Reshaping a minibinder against a profilin-2-like protein

The binder covered the C-terminal helix of a profilin-2-like protein from Orectolobiformes, along with nearby loops and strands bearing tryptophans and charged side chains. It faced this surface with helices 3 and 4 of its 86-residue chain.

Target sequence: MSGWPEYVKTLMGYSDVAEVAIIGQECKTVWAASENSNLGKIKSEQVTSLLGNINNLQTTGVTLGDKKYTFVRQEEDDSIPGGWSWLTLSAKTEDRTSAIVQKTCRTLIIMESKNSVTKGTNLLCYVAPTVAHLKQSGY

Starting binder: VTDEEIDAMSLAELLALFEEHGSELSDDQYDRALRRLVRIAMREAMAAGHSPDDPSALLEVFRQFAQINQKEIAKRAQRRLERARQ

Modelled complex:
Amino acid sequence: MSGWPEYVKTLMGYSDVAEVAIIGQECKTVWAASENSNLGKIKSEQVTSLLGNINNLQTTGVTLGDKKYTFVRQEEDDSIPGGWSWLTLSAKTEDRTSAIVQKTCRTLIIMESKNSVTKGTNLLCYVAPTVAHLKQSGY
Amino acid sequence: VTDEEIDAMSLAELLALFEEHGSELSDDQYDRALRRLVRIAMREAMAAGHSPDDPSALLEVFRQFAQINQKEIAKRAQRRLERARQ
């Protein structure tokens, strides 16, 4: 059985991914994150904001760790058993990196790119196998 | 290739498109095709059930495609840097 750090290690294997964090939705705490990451500093109230009203995300964005992000898009695919939904964000930094917030049944998986050339759809491609594995495992 | 052609492609055709012509796609075409590919692949992986022999094969194909995508993104990032230096 893979542990949460092993999922982070796998996702960090993509050369254009800067940071990864995996968060428990119910406890709202970081279960694993890439080393020395900003995403590893995510606090429970920031998780509440990610799970909260989409209108607030659209108008004010969200702070994750010490960084501010703008809302780019929310997407869903209802044809997937249990549903499949994710948020795409852009960091309010000079490099305008992309981030994806991927929801599973019990987790949030957050990935941030190293640059602005990598888009949310690219990050979705990287995370999708992990999402499928977690859904099949009940997570 | 057109948006209509991308919208009509099967999973196999999308994989071939990226492998054979990925660098020729505009950013918009790439994004459109990639969004379709990822969603189709996920639907098929989830629909295959929980047989030990079947789900891992689809997930492995999906992981192999992610490698192709990463290589193309790296090429596009390098070209952007080269243009910025001119």

All structures and effects on binding described here were predicted, and none was measured in a laboratory. Each round mutated the best binder so far, called the reference.

Round 1 tried M46L/F65L. M46 in helix 3 lay against target A132, K135 and Q136, and F65 in helix 4 against target C125. Predicted affinity rose, and this became the reference. L46 met target I80 and A132 while L65 kept C125, so leucine may have fitted one or both sites more comfortably.

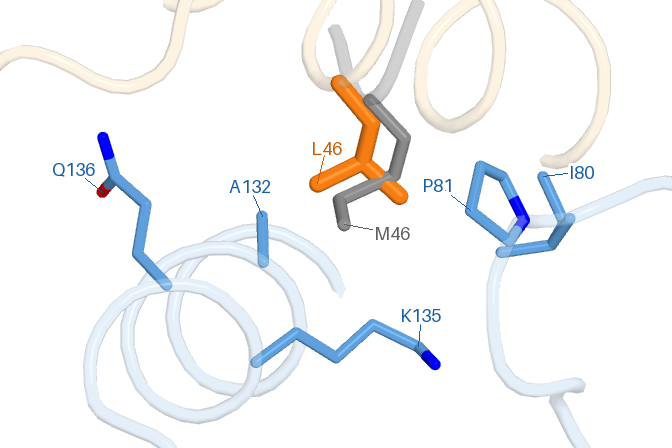
M46L near target I80, A132 and Q136, with the old side chain gray, the new one orange and target residues blue. Only one of the repeated predictions is pictured each time, with dashes for its possible hydrogen bonds; the description keeps to bonds found in a majority of the models.

Round 2 made R35S/V38F/Q70K. In helix 3, R35 paired with target E75, and V38 touched target W84, L124 and C125; Q70 in helix 4 touched target Y14 and Y126. The predicted loss was large. K70 had no lasting contact, S35 only grazed the surface, and F38 traded target C125 for A128, perhaps because the ring needed more room.

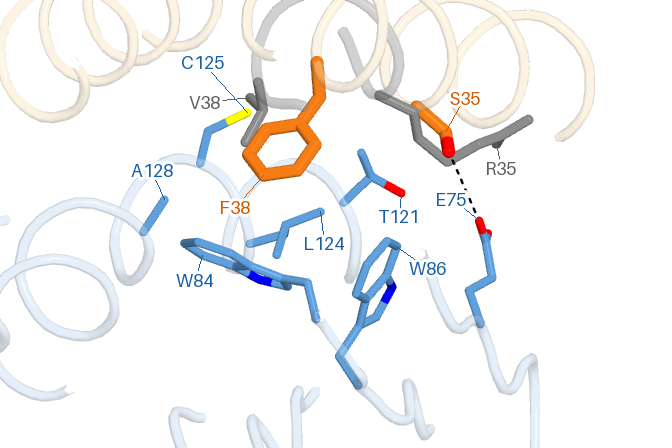
V38F/R35S beside target E75, W84, L124 and C125.

Round 3 combined H50S/Q70R/A77W. Loop residue H50 had no regular partner, Q70 lay on the two target tyrosines, and A77 in helix 4 brushed target V117. The model rated this variant far less likely to bind. It could not be placed reliably, leaving no contacts to explain why.

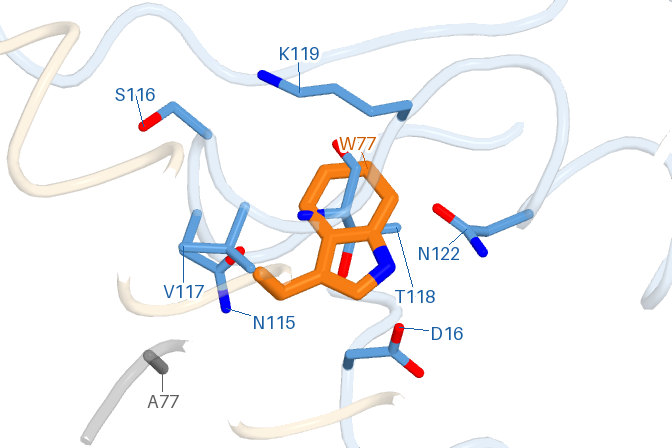
A77W overlaid on the reference pose, near target S116, V117 and T118.

Round 4 introduced D31Y/I73Y. D31 in helix 3 formed a salt bridge with target R73 and a hydrogen bond with T121; I73 in helix 4 touched target V117, T118 and N122. Predicted affinity fell sharply. The binder shifted, putting Y31 on target R73, E75 and W86, and Y73 on target D16 and V117. Lost charge pairing or added bulk could have been responsible.

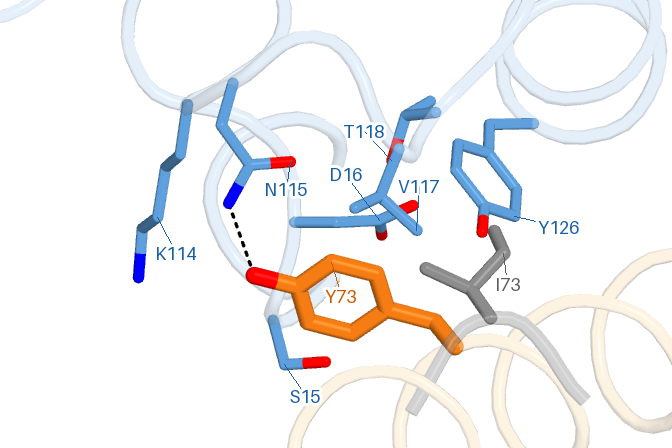
I73Y among target D16, N115 and V117.

Round 5 tested R35G/I73V. R35 paired with target E75 but sat near the positive R73, while binder I73 lay by target V117 and N122. Predicted affinity held level, and the reference stayed. V73 touched target D16 and V117, and binder R39 switched its salt bridge from target D77 to E75, possibly covering for R35.

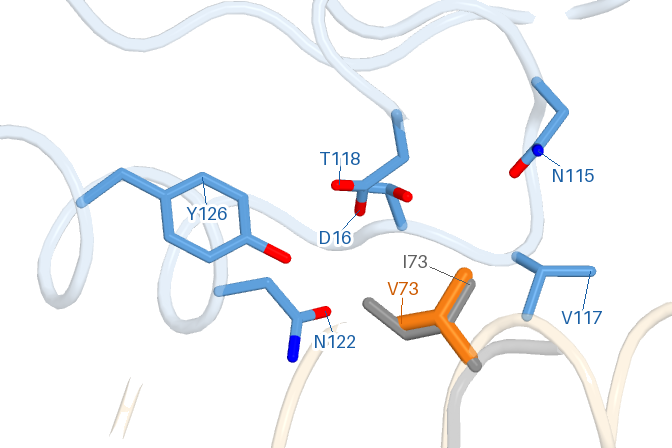
I73V near target D16, V117 and N122.

Round 6 brought A66I/Q67A to helix 4, where A66 touched target Y14 and Y126 and Q67 had no stable contact. A predicted gain made this the new reference. I66 met the same tyrosines, plausibly covering their rings with more hydrophobic surface, although its effect was not separated from that of Q67A.

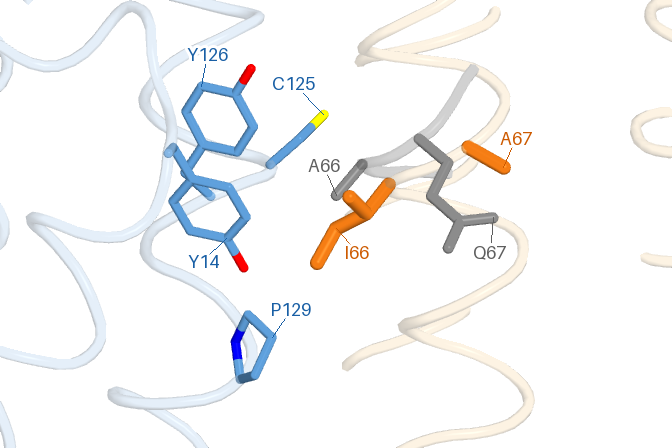
A66I/Q67A with target Y14 and Y126.

Round 7 applied R35N/L46W to the arginine paired with target E75 and the leucine against target A132, K135 and Q136. The model found binding about equally likely, so neither mutation was kept. N35 hydrogen-bonded to target E75 and W46 reached target I80 and P81, but hydrogen bonds lost elsewhere may have offset this.

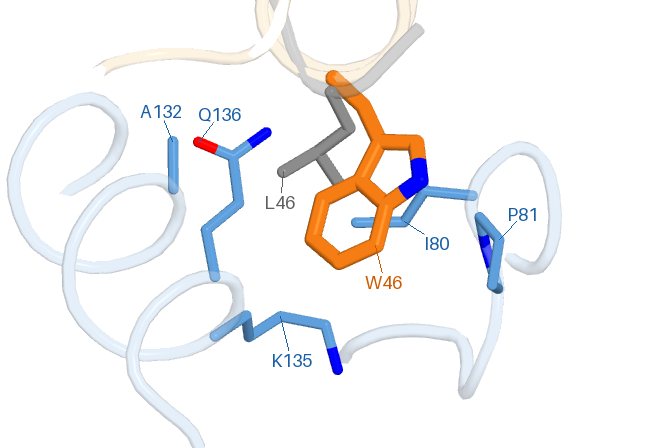
L46W beside target I80, P81, K135 and Q136.

Round 8 made R43E/L46M/N69L. R43 in helix 3 hydrogen-bonded to target S79, L46 touched the end of the target helix, and N69 in helix 4 bonded to the backbone and side chain of target N122. A large predicted loss followed, with no dependable pose. Leucine cannot replace the amide's hydrogen bonds, and E43 might have repelled target D77.

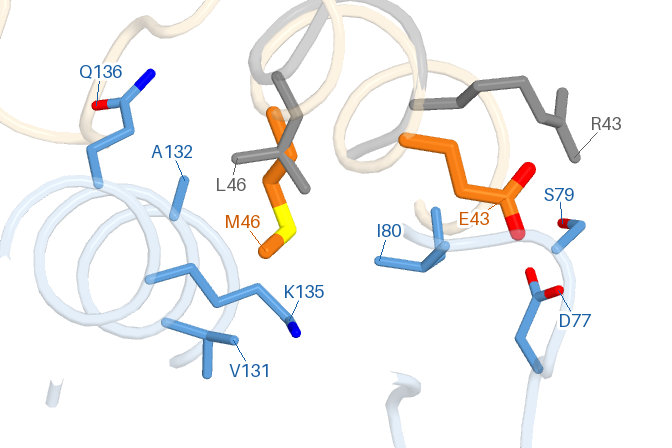
L46M/R43E overlaid on the reference pose, near target D77, S79 and A132.

Round 9 tried H50S/R76F/A77F. H50 grazed target Q136 and A77 grazed target V117, while R76 in helix 4 hydrogen-bonded to target N122 and the V117 backbone. Predicted affinity dropped steeply. Both phenylalanines reached target V117, F76 only faintly, which probably did not make up for the arginine's polar contacts.

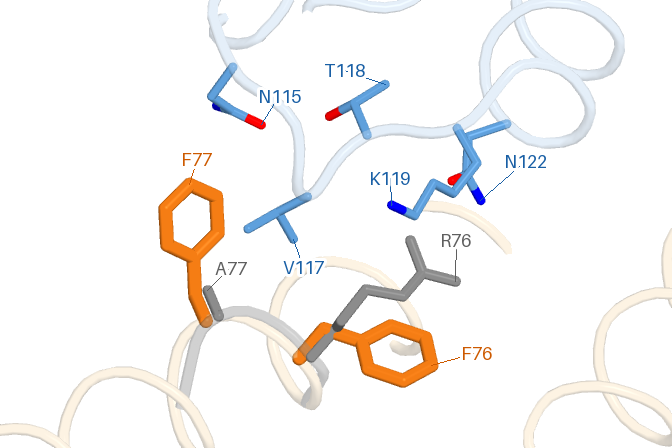
R76F/A77F near target V117, K119 and N122.

Round 10 tested H50Y/L65I, at positions brushing target Q136 and resting on target C125, respectively. Predicted affinity was essentially unchanged, and the reference stood. Y50 reached target P129 and A132, and I65 kept C125, but contacts lost by binder V38 and L46 may have cancelled any benefit.

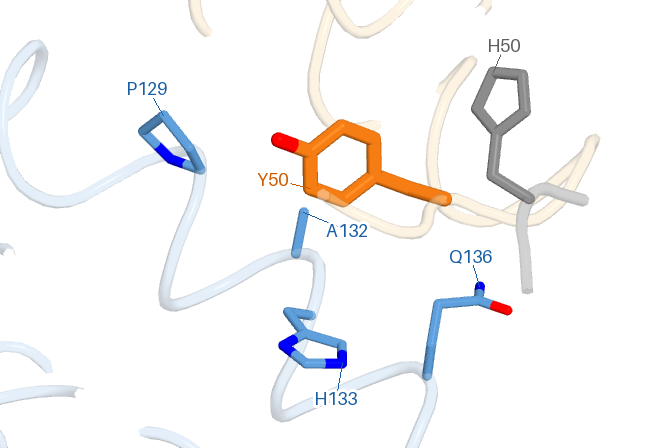
H50Y beside target P129, A132 and Q136.

Round 11 combined A16E/M42V/H50P. A16 in helix 2 had no target partner, M42 in helix 3 nestled among target I80, W84, A128, V131 and A132, and H50 skimmed target Q136. The variant was more likely to bind, by the model, and became the reference. E16 stayed out of contact, while V42 and P50 touched only lightly. Binder V38 regained target W84, so helix 3 may have settled better, but the contacts gave no clear explanation.

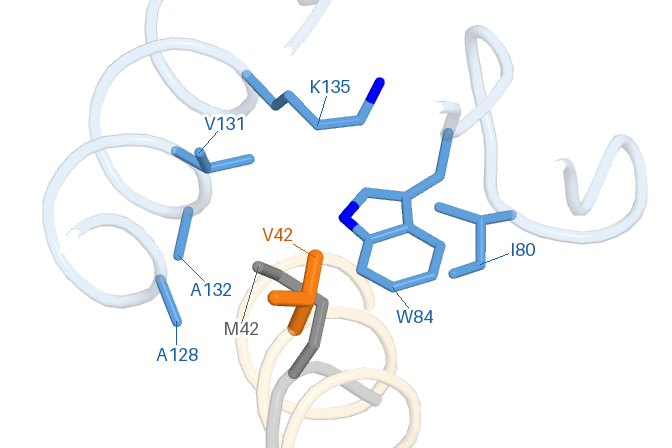
M42V among target I80, W84, A128 and V131.

Round 12 introduced V42A/F62M/I66M. V42 grazed target W84 and A128, F62 in helix 4 covered target A128, P129 and A132, and I66 met target Y14 and Y126. The result was a heavy predicted loss. A42 touched target W84, but both methionines leaned toward the region around target Y14, suggesting a poorer fit on the C-terminal helix.

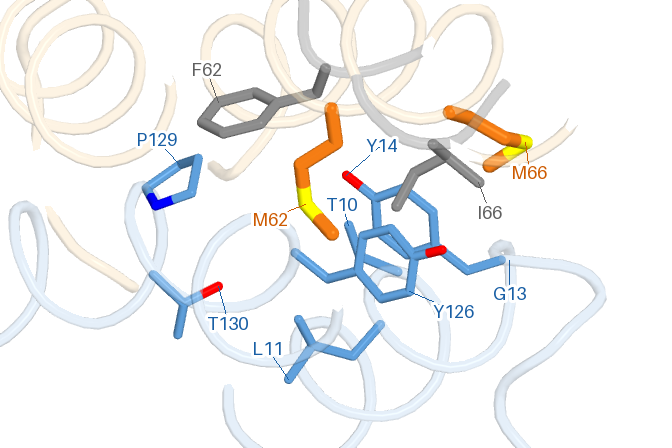
F62M/I66M near target Y14, Y126 and P129, with the old binder overlaid on the new pose.

Round 13 placed D31Y/R39Y/R43Y along helix 3. D31 had paired with target R73, R39 with target E75 and D77, and R43 with target D77. By the model, binding became much less likely, and no trustworthy pose emerged. Removing the charges that complemented the target's strands was a plausible cause.

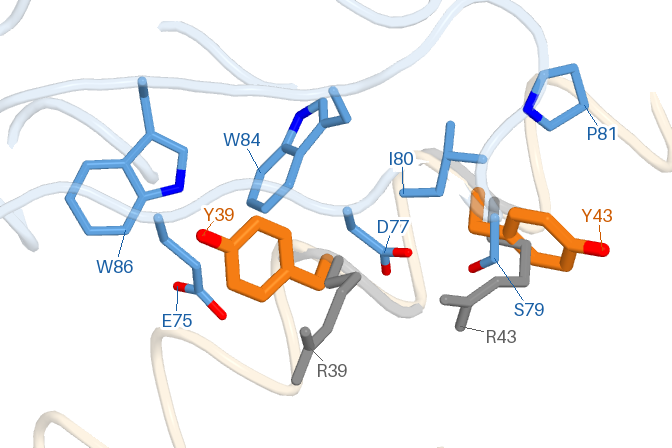
R39Y/R43Y overlaid on the reference pose, near target E75, D77 and I80.

Round 14 made R35P/V42I. R35 lay against target R73, W86 and T121, and V42 lightly met target W84 and A128. Predicted affinity hardly moved, so the reference was retained. P35 touched target W86 and L124, and I42 touched target W84 and V131. Relief of charge repulsion may have balanced proline's usual cost in a helix.

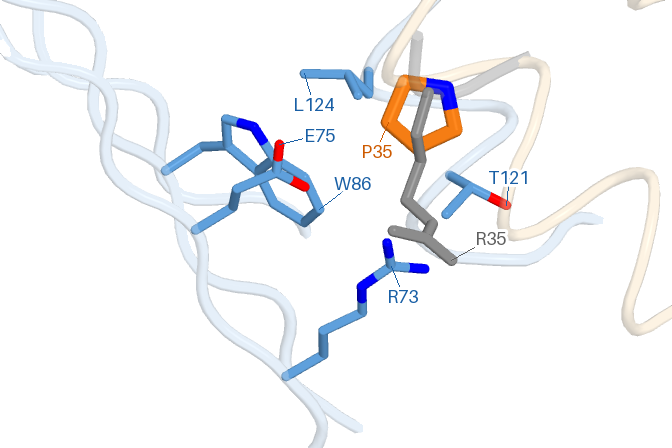
R35P beside target R73, W86 and L124.

Round 15 tried V38I/R76N. V38 sat on target W84, L124 and C125, and R76 spanned target V117, K119 and N122. Predicted affinity fell. I38 lost target W84, and N76 seemed too short to keep the arginine's hydrogen bonds; either could have mattered.

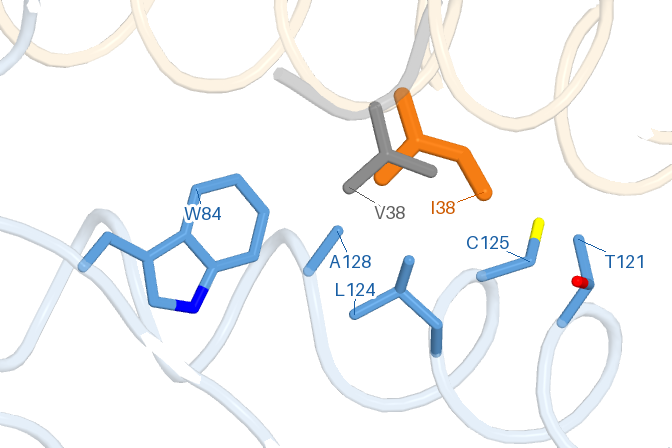
V38I among target W84, L124 and C125.

Round 16 tested L34V/I73T/R76H. L34 in helix 3 touched target T121 and C125, I73 touched target N122 and Y126, and R76 bonded to target V117 and N122. There was a large predicted loss. T73 gained a hydrogen bond to target N122, apparently too little to compensate as V34 loosened and H76 disengaged.

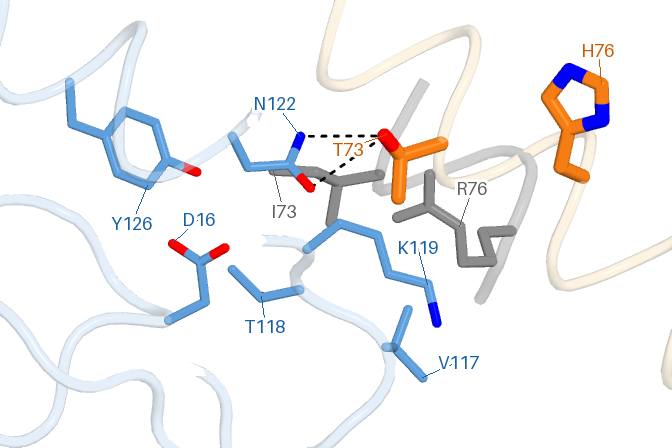
I73T/R76H near target V117, N122 and Y126.

The best design came from round 11 and carried A16E/M42V/L46 in place of M46, together with H50P/F65L/A66I/Q67A. Its predicted affinity was far above the starting design's, and its interface was modelled with confidence.

Final binder: VTDEEIDAMSLAELLELFEEHGSELSDDQYDRALRRLVRIAVREALAAGPSPDDPSALLEVFRQLIAINQKEIAKRAQRRLERARQ

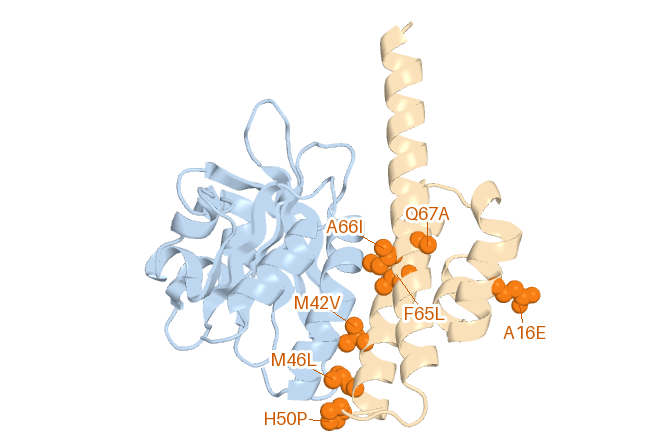
The final complex, with the target pale blue, the binder pale orange and side chains that differ from the start as orange spheres.

The predictions favored a hydrophobic center on the target helix: binder L34, a compact V38, aromatic F62, and aliphatic L46, L65 and I66. On one flank they favored acidic D31 and basic R39 and R43, facing target R73, E75 and D77. On the other they favored the N69 amide and the long R76 side chain, hydrogen-bonding around target N122. Because mutations always came in groups, these individual preferences are inferences.

Binder position 35 tolerated glycine, asparagine and proline, and position 42 did not need a long side chain. The changes to avoid, going by the predicted losses, were extra bulk at 38, aromatics at 31, 73 or 77, positive charge at 70, methionines at 62 and 66, and removal of the polar anchors on either flank.